The target is an ATP-binding protein from Actinomycetes.

Target sequence: MSTALAPLYAVSGAPGSGKSTILPELLKIAAGIVVMDIDELLEDGRLLGLPIAVPEAEPIWPAYRRMWQRIIDMPRRAGHPALLLSPNTPDEIAGATACLLLDCADGIRAERLRARRDSDRQIEAALEDARYYRGIFDTTLVTDGLEPPIIAEQVLAWARSTPTNSPGHQ

Starting minibinder sequence: MKRGVLYELEKFDDGKFRIHVRFVDFRDEEEKERLRRLIGENVIRKEIYPKEDDPWLFRYLAPYWLRER

Predicted starting complex, target first:
């Protein structure tokens, strides 16, 4: 029997989906799963001063994702499941066992982004991203009306109930 | 002096984990192995990838790494 890497659970969402809000709650309850946020290495959107979280950095993003692939694969080689919070699409993280989209209604997303003082143009772009993401993820957690601890519990329940990708294809 | 990224996985008694990522310099393979083997209390895995394993990432970082260190 060949040894496979431990599962990788990819959890994504467009801006305004609440990924950073649930991270502390996930860390409180995620025993046995290595929880990571792809933004943990960034300070003000920058890696050691190198801008990452801006559109002009798009040529760098494949390199940044490769570095992150090494980070997430280390615990998996040691036999520990990993959960990554990121804005990535399913095809941007290699070897994900399953992908989950965190989503909310457009009105809720826009309200959150306005409270964060995003411009109208940034809000419009985030709503466009949200529509795009809805079309490319197979599994979605709609967070409307849920508090962050409950969302974190449901994310972990999804991860723990998801079959490993060891058996054959469906 | 050679450059790389050091990854460190900690596992705590409550089943929680922590990953550290550091950008490091080392003189040679002997020092690299010494850094890899240096283990903190809860560290269960440590890996170092030299810049040669990902030279295009380090090309983008070079102006920032020298300035920031």

Every structure described here, and every gain, loss or neutral effect, is computed rather than measured.

The first mutant is R45K/L61G. Binder R45, on the third strand, lies against target M74 and near the like-charged R77, while binder L61, on the second helix, meets target L47 and L50. The calculation disfavors the pair, leaving the starting design as the current lead. No reliable binding arrangement emerges. Glycine may remove nonpolar contact and loosen the helix, but neither replacement is tested alone.

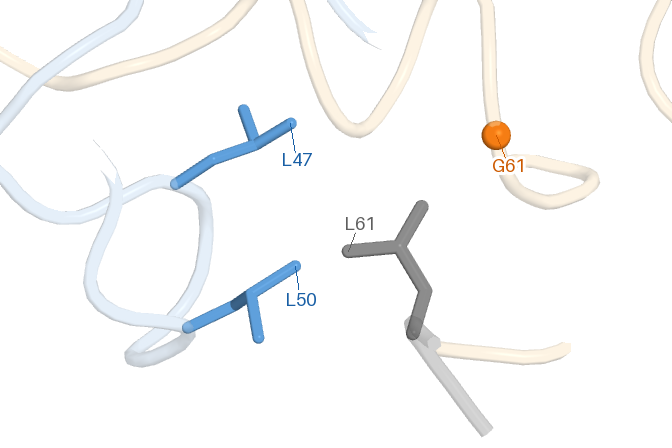
L61G beside target L47 and L50, with the mutant overlaid on the earlier pose, the old side chain gray, the new residue orange and target residues blue. These views use one predicted model apiece and draw its polar contacts as dashes; the text counts only contacts that most of the models share.

In I19L/W56E, the second-strand isoleucine starts among target V34, M36, I71 and P75, and the helical tryptophan only grazes target A63 and R66. This mutant is favored and becomes the current lead. L19 retains only M36, but E56 rests against A63 and forms a salt bridge with R66. The charge pairing may outweigh the reduced packing, although the two effects are not separated.

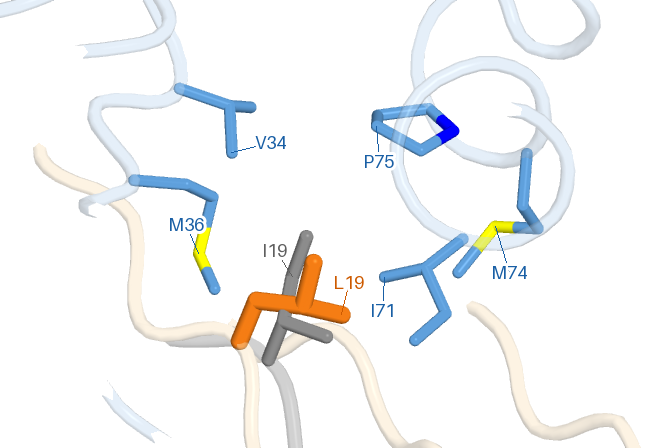
I19L with target V34, M36, I71, M74 and P75.

Y7M replaces a first-strand tyrosine that now contacts target M74. The calculation favors it, and it is carried forward. Methionine reaches target I71 as well as M74, and binder L19 picks up target P75. A flexible nonpolar chain probably fits this helix face better than a rigid ring.

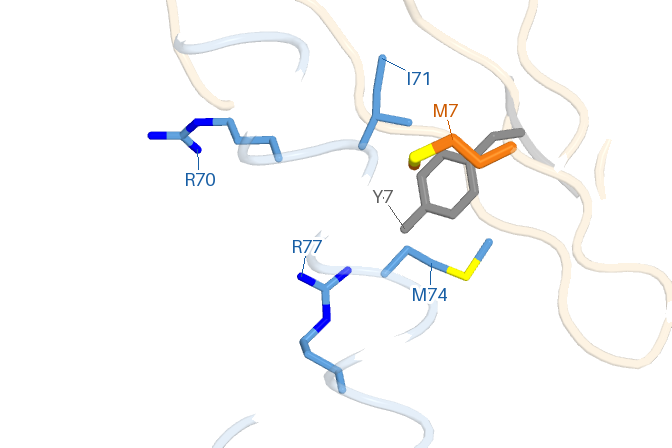
Y7M with target R70, I71, M74 and R77.

M7V then shortens the side chain lying across target I71 and M74. It is disfavored, so methionine stays. Valine touches the same residues, but target M74 trades binder R45 and E47 for I44 and K46, suggesting a less suitable seating of the third strand.

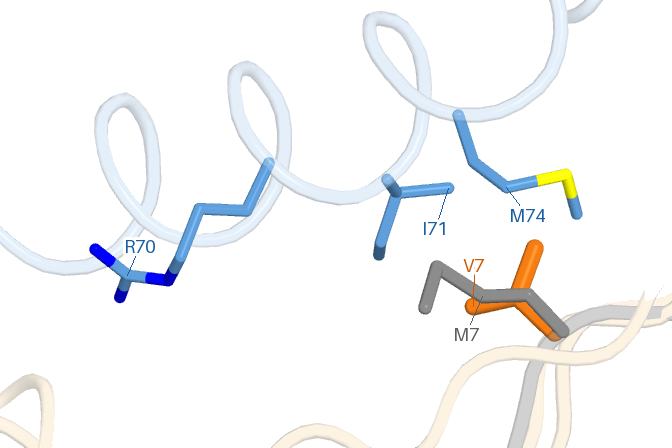
M7V with target R70, I71 and M74.

F17N/D54S changes a second-strand ring set against target G32, V34 and H80, along with a loop aspartate that has no lasting partner. The calculation disfavors the combination. N17 hydrogen-bonds to H80, but target V34 loses contact with binder positions 9, 17 and 19. Uncovering this nonpolar patch is a plausible cost, though S54, which brushes target A63, may contribute.

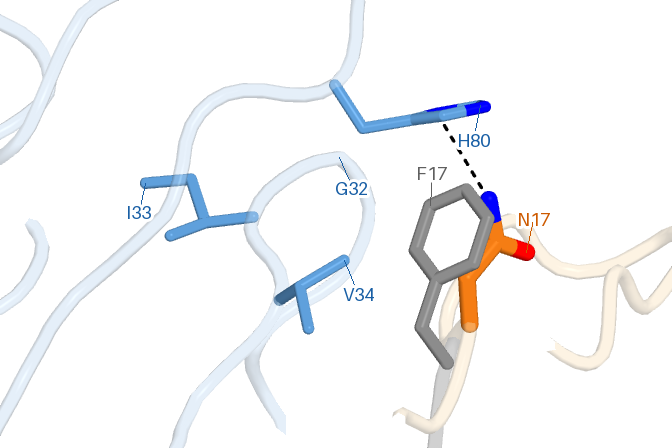
F17N with target G32, I33, V34 and H80.

E8N alters a first-strand glutamate in only glancing contact with target M74. It is strongly disfavored. The asparagine finds no consistent partner, and the contacts do not explain so large an effect.

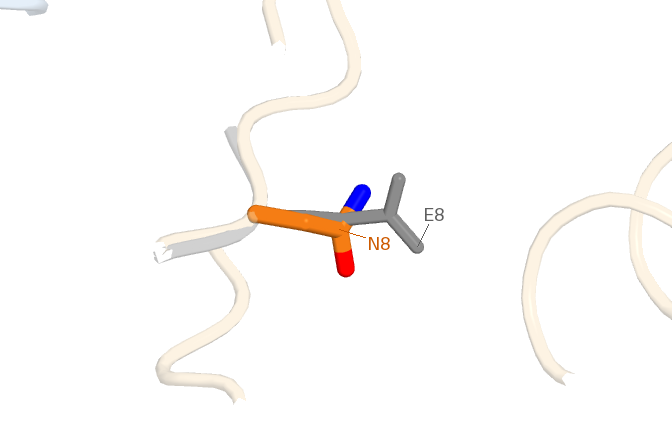
E8N, with no target residue near enough to show.

F23W enlarges a second-strand ring nestled among target L41, L47 and L48. The calculation is essentially indifferent, and phenylalanine is retained. Tryptophan meets the same leucines, so this patch appears to accept extra bulk without rewarding it.

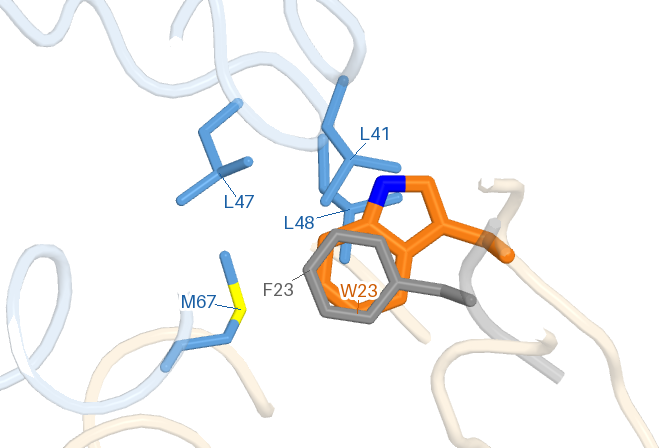
F23W with target L41, L47, L48 and M67.

F17Y adds a hydroxyl to the ring beside target G32, V34 and H80. The mutant is strongly disfavored and cannot be placed on the target with confidence. The site may lack room or a partner for the hydroxyl, but no dependable structure confirms this.

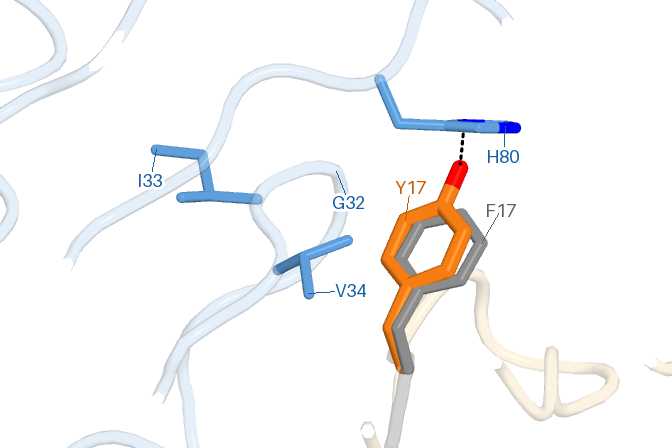
F17Y with target G32, I33, V34 and H80.

D54K/E56K reverses two binder charges: D54 has no regular contact, and E56 by now only skims target R66. The calculation disfavors this heavily and yields no trustworthy complex. Repulsion between the lysines and nearby target R66 and R70 is a reasonable inference.

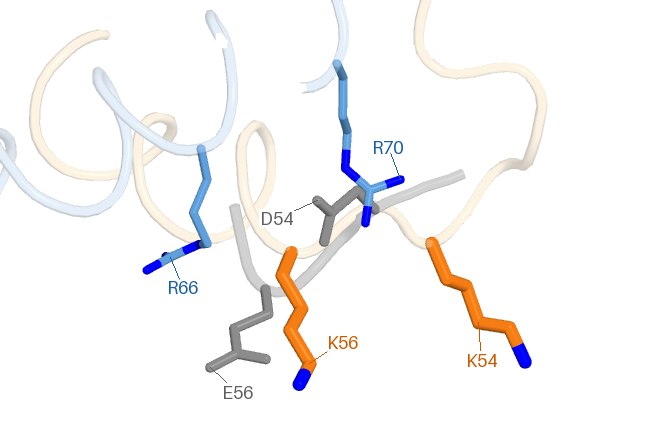
D54K/E56K overlaid on the earlier pose, with target R66 and R70.

Y49E replaces a third-strand tyrosine resting on target M67 and R70. It is disfavored by a wide margin. Glutamate hardly reaches R70, and binder L9 and L19 both lose target P75. The ring's broad surface probably supports packing that an opposite charge cannot sustain.

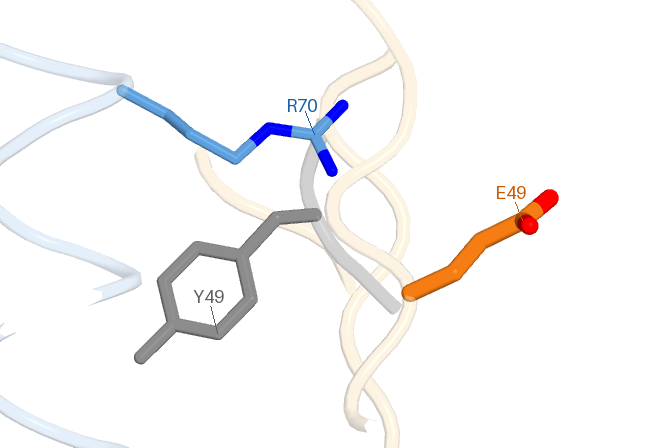
Y49E with target R70, the earlier binder overlaid on the new pose.

In L19F/E56D, the leucine initially contacts target V34, M36 and P75, and the glutamate lies at the edge of target R66. Favored by the calculation, this mutant becomes the current lead. F19 keeps those contacts and adds target I71 and M74, while D56 forms a salt bridge with R66. Binder V21 also gains a backbone hydrogen bond to target E40. Better filling of the hollow between target strand and helix, firmer charge pairing, or both could be responsible.

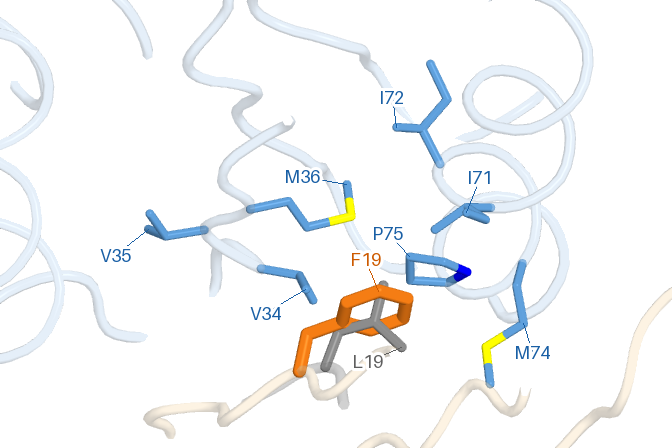
L19F with target V34, V35, M36, I71, I72, M74 and P75.

K51I replaces a loop lysine close to target R77. The calculation favors the replacement, which joins the current lead. Isoleucine makes no persistent target contact, although binder L9 regains target P75. The benefit likely comes from relieving repulsion between positive charges.

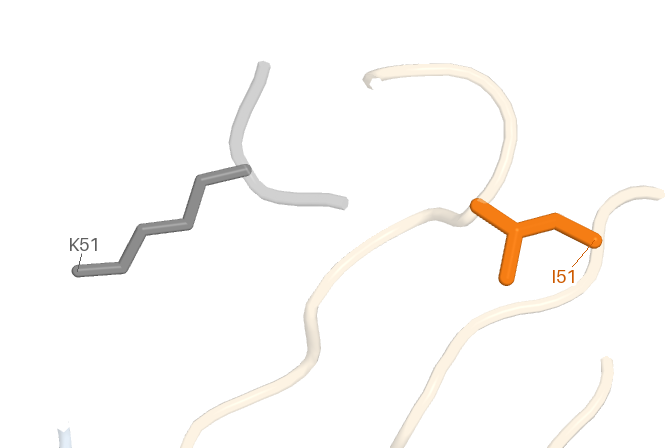
K51I, with the earlier binder overlaid on the new pose and no target residue close enough to draw.

E68R reverses a charge near the binder's C terminus, where the glutamate has no settled target partner. The effect is roughly neutral, and E68 stays. Arginine is equally unengaged, which probably explains the indifference.

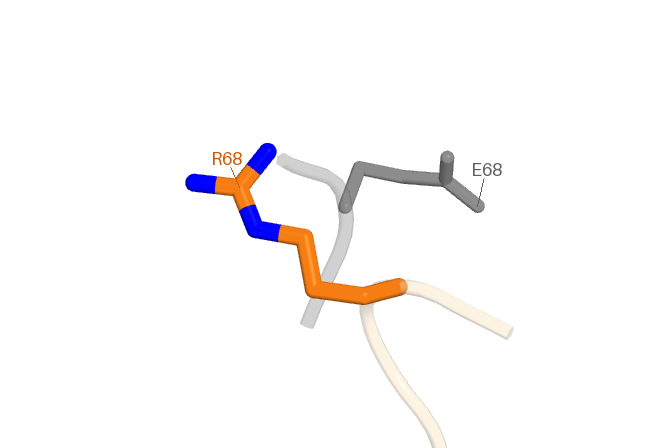
E68R, with no target residue within drawing range.

V21K changes a second-strand valine that touches target E40, L41, W68 and I71 and makes the backbone hydrogen bond to E40. Neither clearly favored nor disfavored, it is not adopted. Lysine keeps W68 and I71 and forms a salt bridge with E40, perhaps offsetting the lost hydrogen bond and L41 contact.

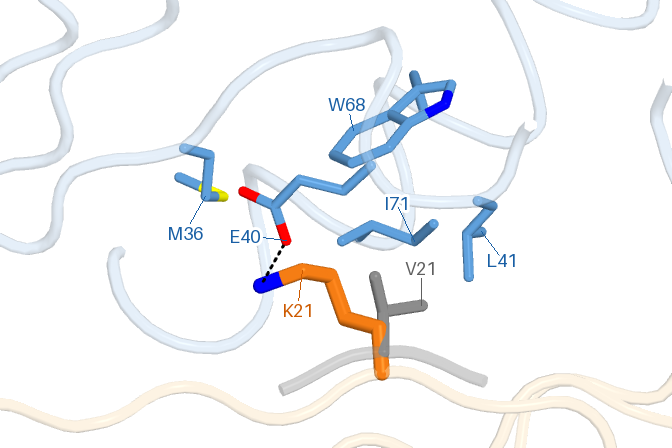
V21K with target M36, E40, L41, W68 and I71.

F17N/Y49E replaces both the ring covering target G32, I33, V34 and H80 and the ring against target M67 and R70. The calculation strongly disfavors it. N17 touches V34 and hydrogen-bonds to H80, and E49 forms a salt bridge with R70. These polar links seem poor substitutes for aromatic packing, consistent with the earlier mutants at both positions.

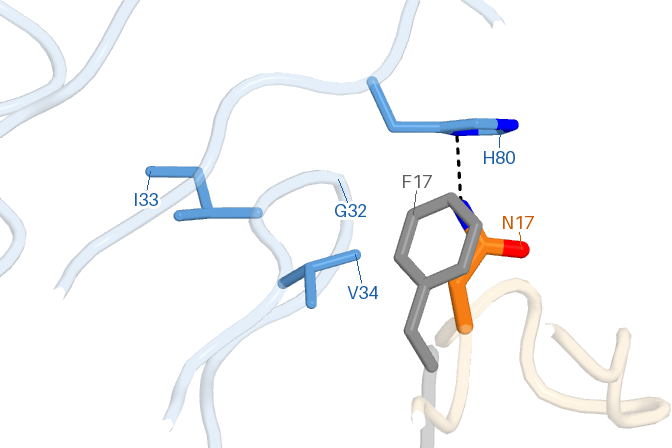
F17N, from F17N/Y49E, with target G32, I33, V34 and H80.

K16E replaces a second-strand lysine that lies along target K28, I29 and A31 and hydrogen-bonds to the K28 backbone. The calculation registers little change, so lysine is kept. Glutamate merely brushes target L27 and A31, suggesting that the lysine's contacts are dispensable.

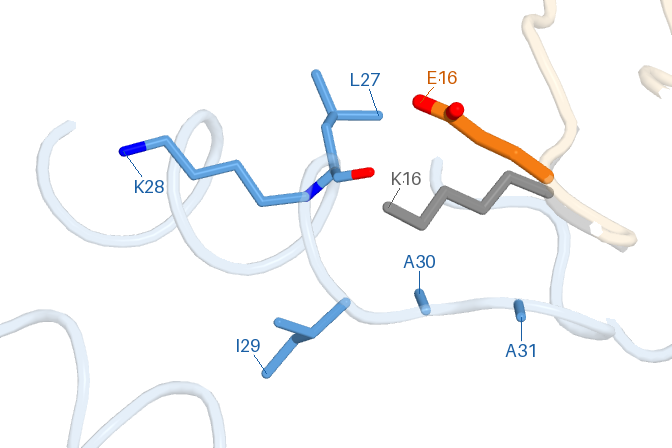
K16E with target L27, K28, I29, A30 and A31.

The best design of the series is Y7M/I19F/K51I/W56D, which the calculation strongly favors over the start.

Final sequence: MKRGVLMELEKFDDGKFRFHVRFVDFRDEEEKERLRRLIGENVIRKEIYPIEDDPDLFRYLAPYWLRER

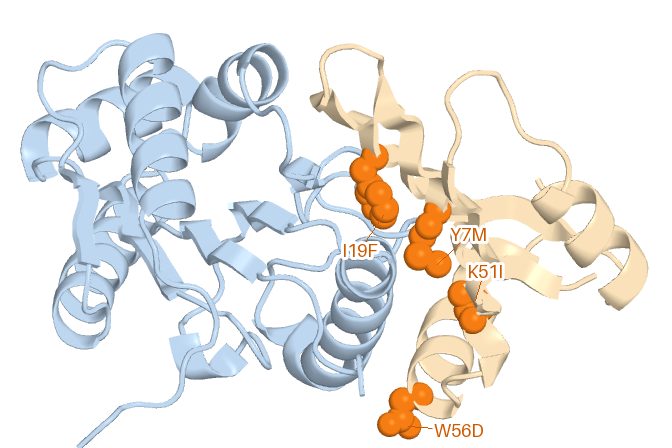
The final complex, with the target pale blue, the binder pale orange and side chains that differ from the start as orange spheres.

Against this target, the predictions favor a broad nonpolar binder face with suitable charges at its rim. Binder F17 covers target V34 and H80, F19 spans the hollow from target V34 and M36 to I71, M74 and P75, and Y49 lies over target M67 and R70. At binder position 7, flexible methionine is preferred to tyrosine or valine. Binder F23 and L61 cover the leucine-rich target loop around L47, with tryptophan also tolerated at 23.

Near target R66, R70 and R77, the favored designs carry acidic residues at binder positions 54 and 56, and an uncharged residue at 51 improves on lysine. The particular charge changes tried at 16, 21 and 68 make little difference. The predictions argue against tyrosine at 17, glutamate at 49 and, for reasons the contacts leave open, asparagine at 8. On the less direct evidence of paired replacements, they also discourage asparagine at 17, lysines at 54 and 56, and glycine at 61.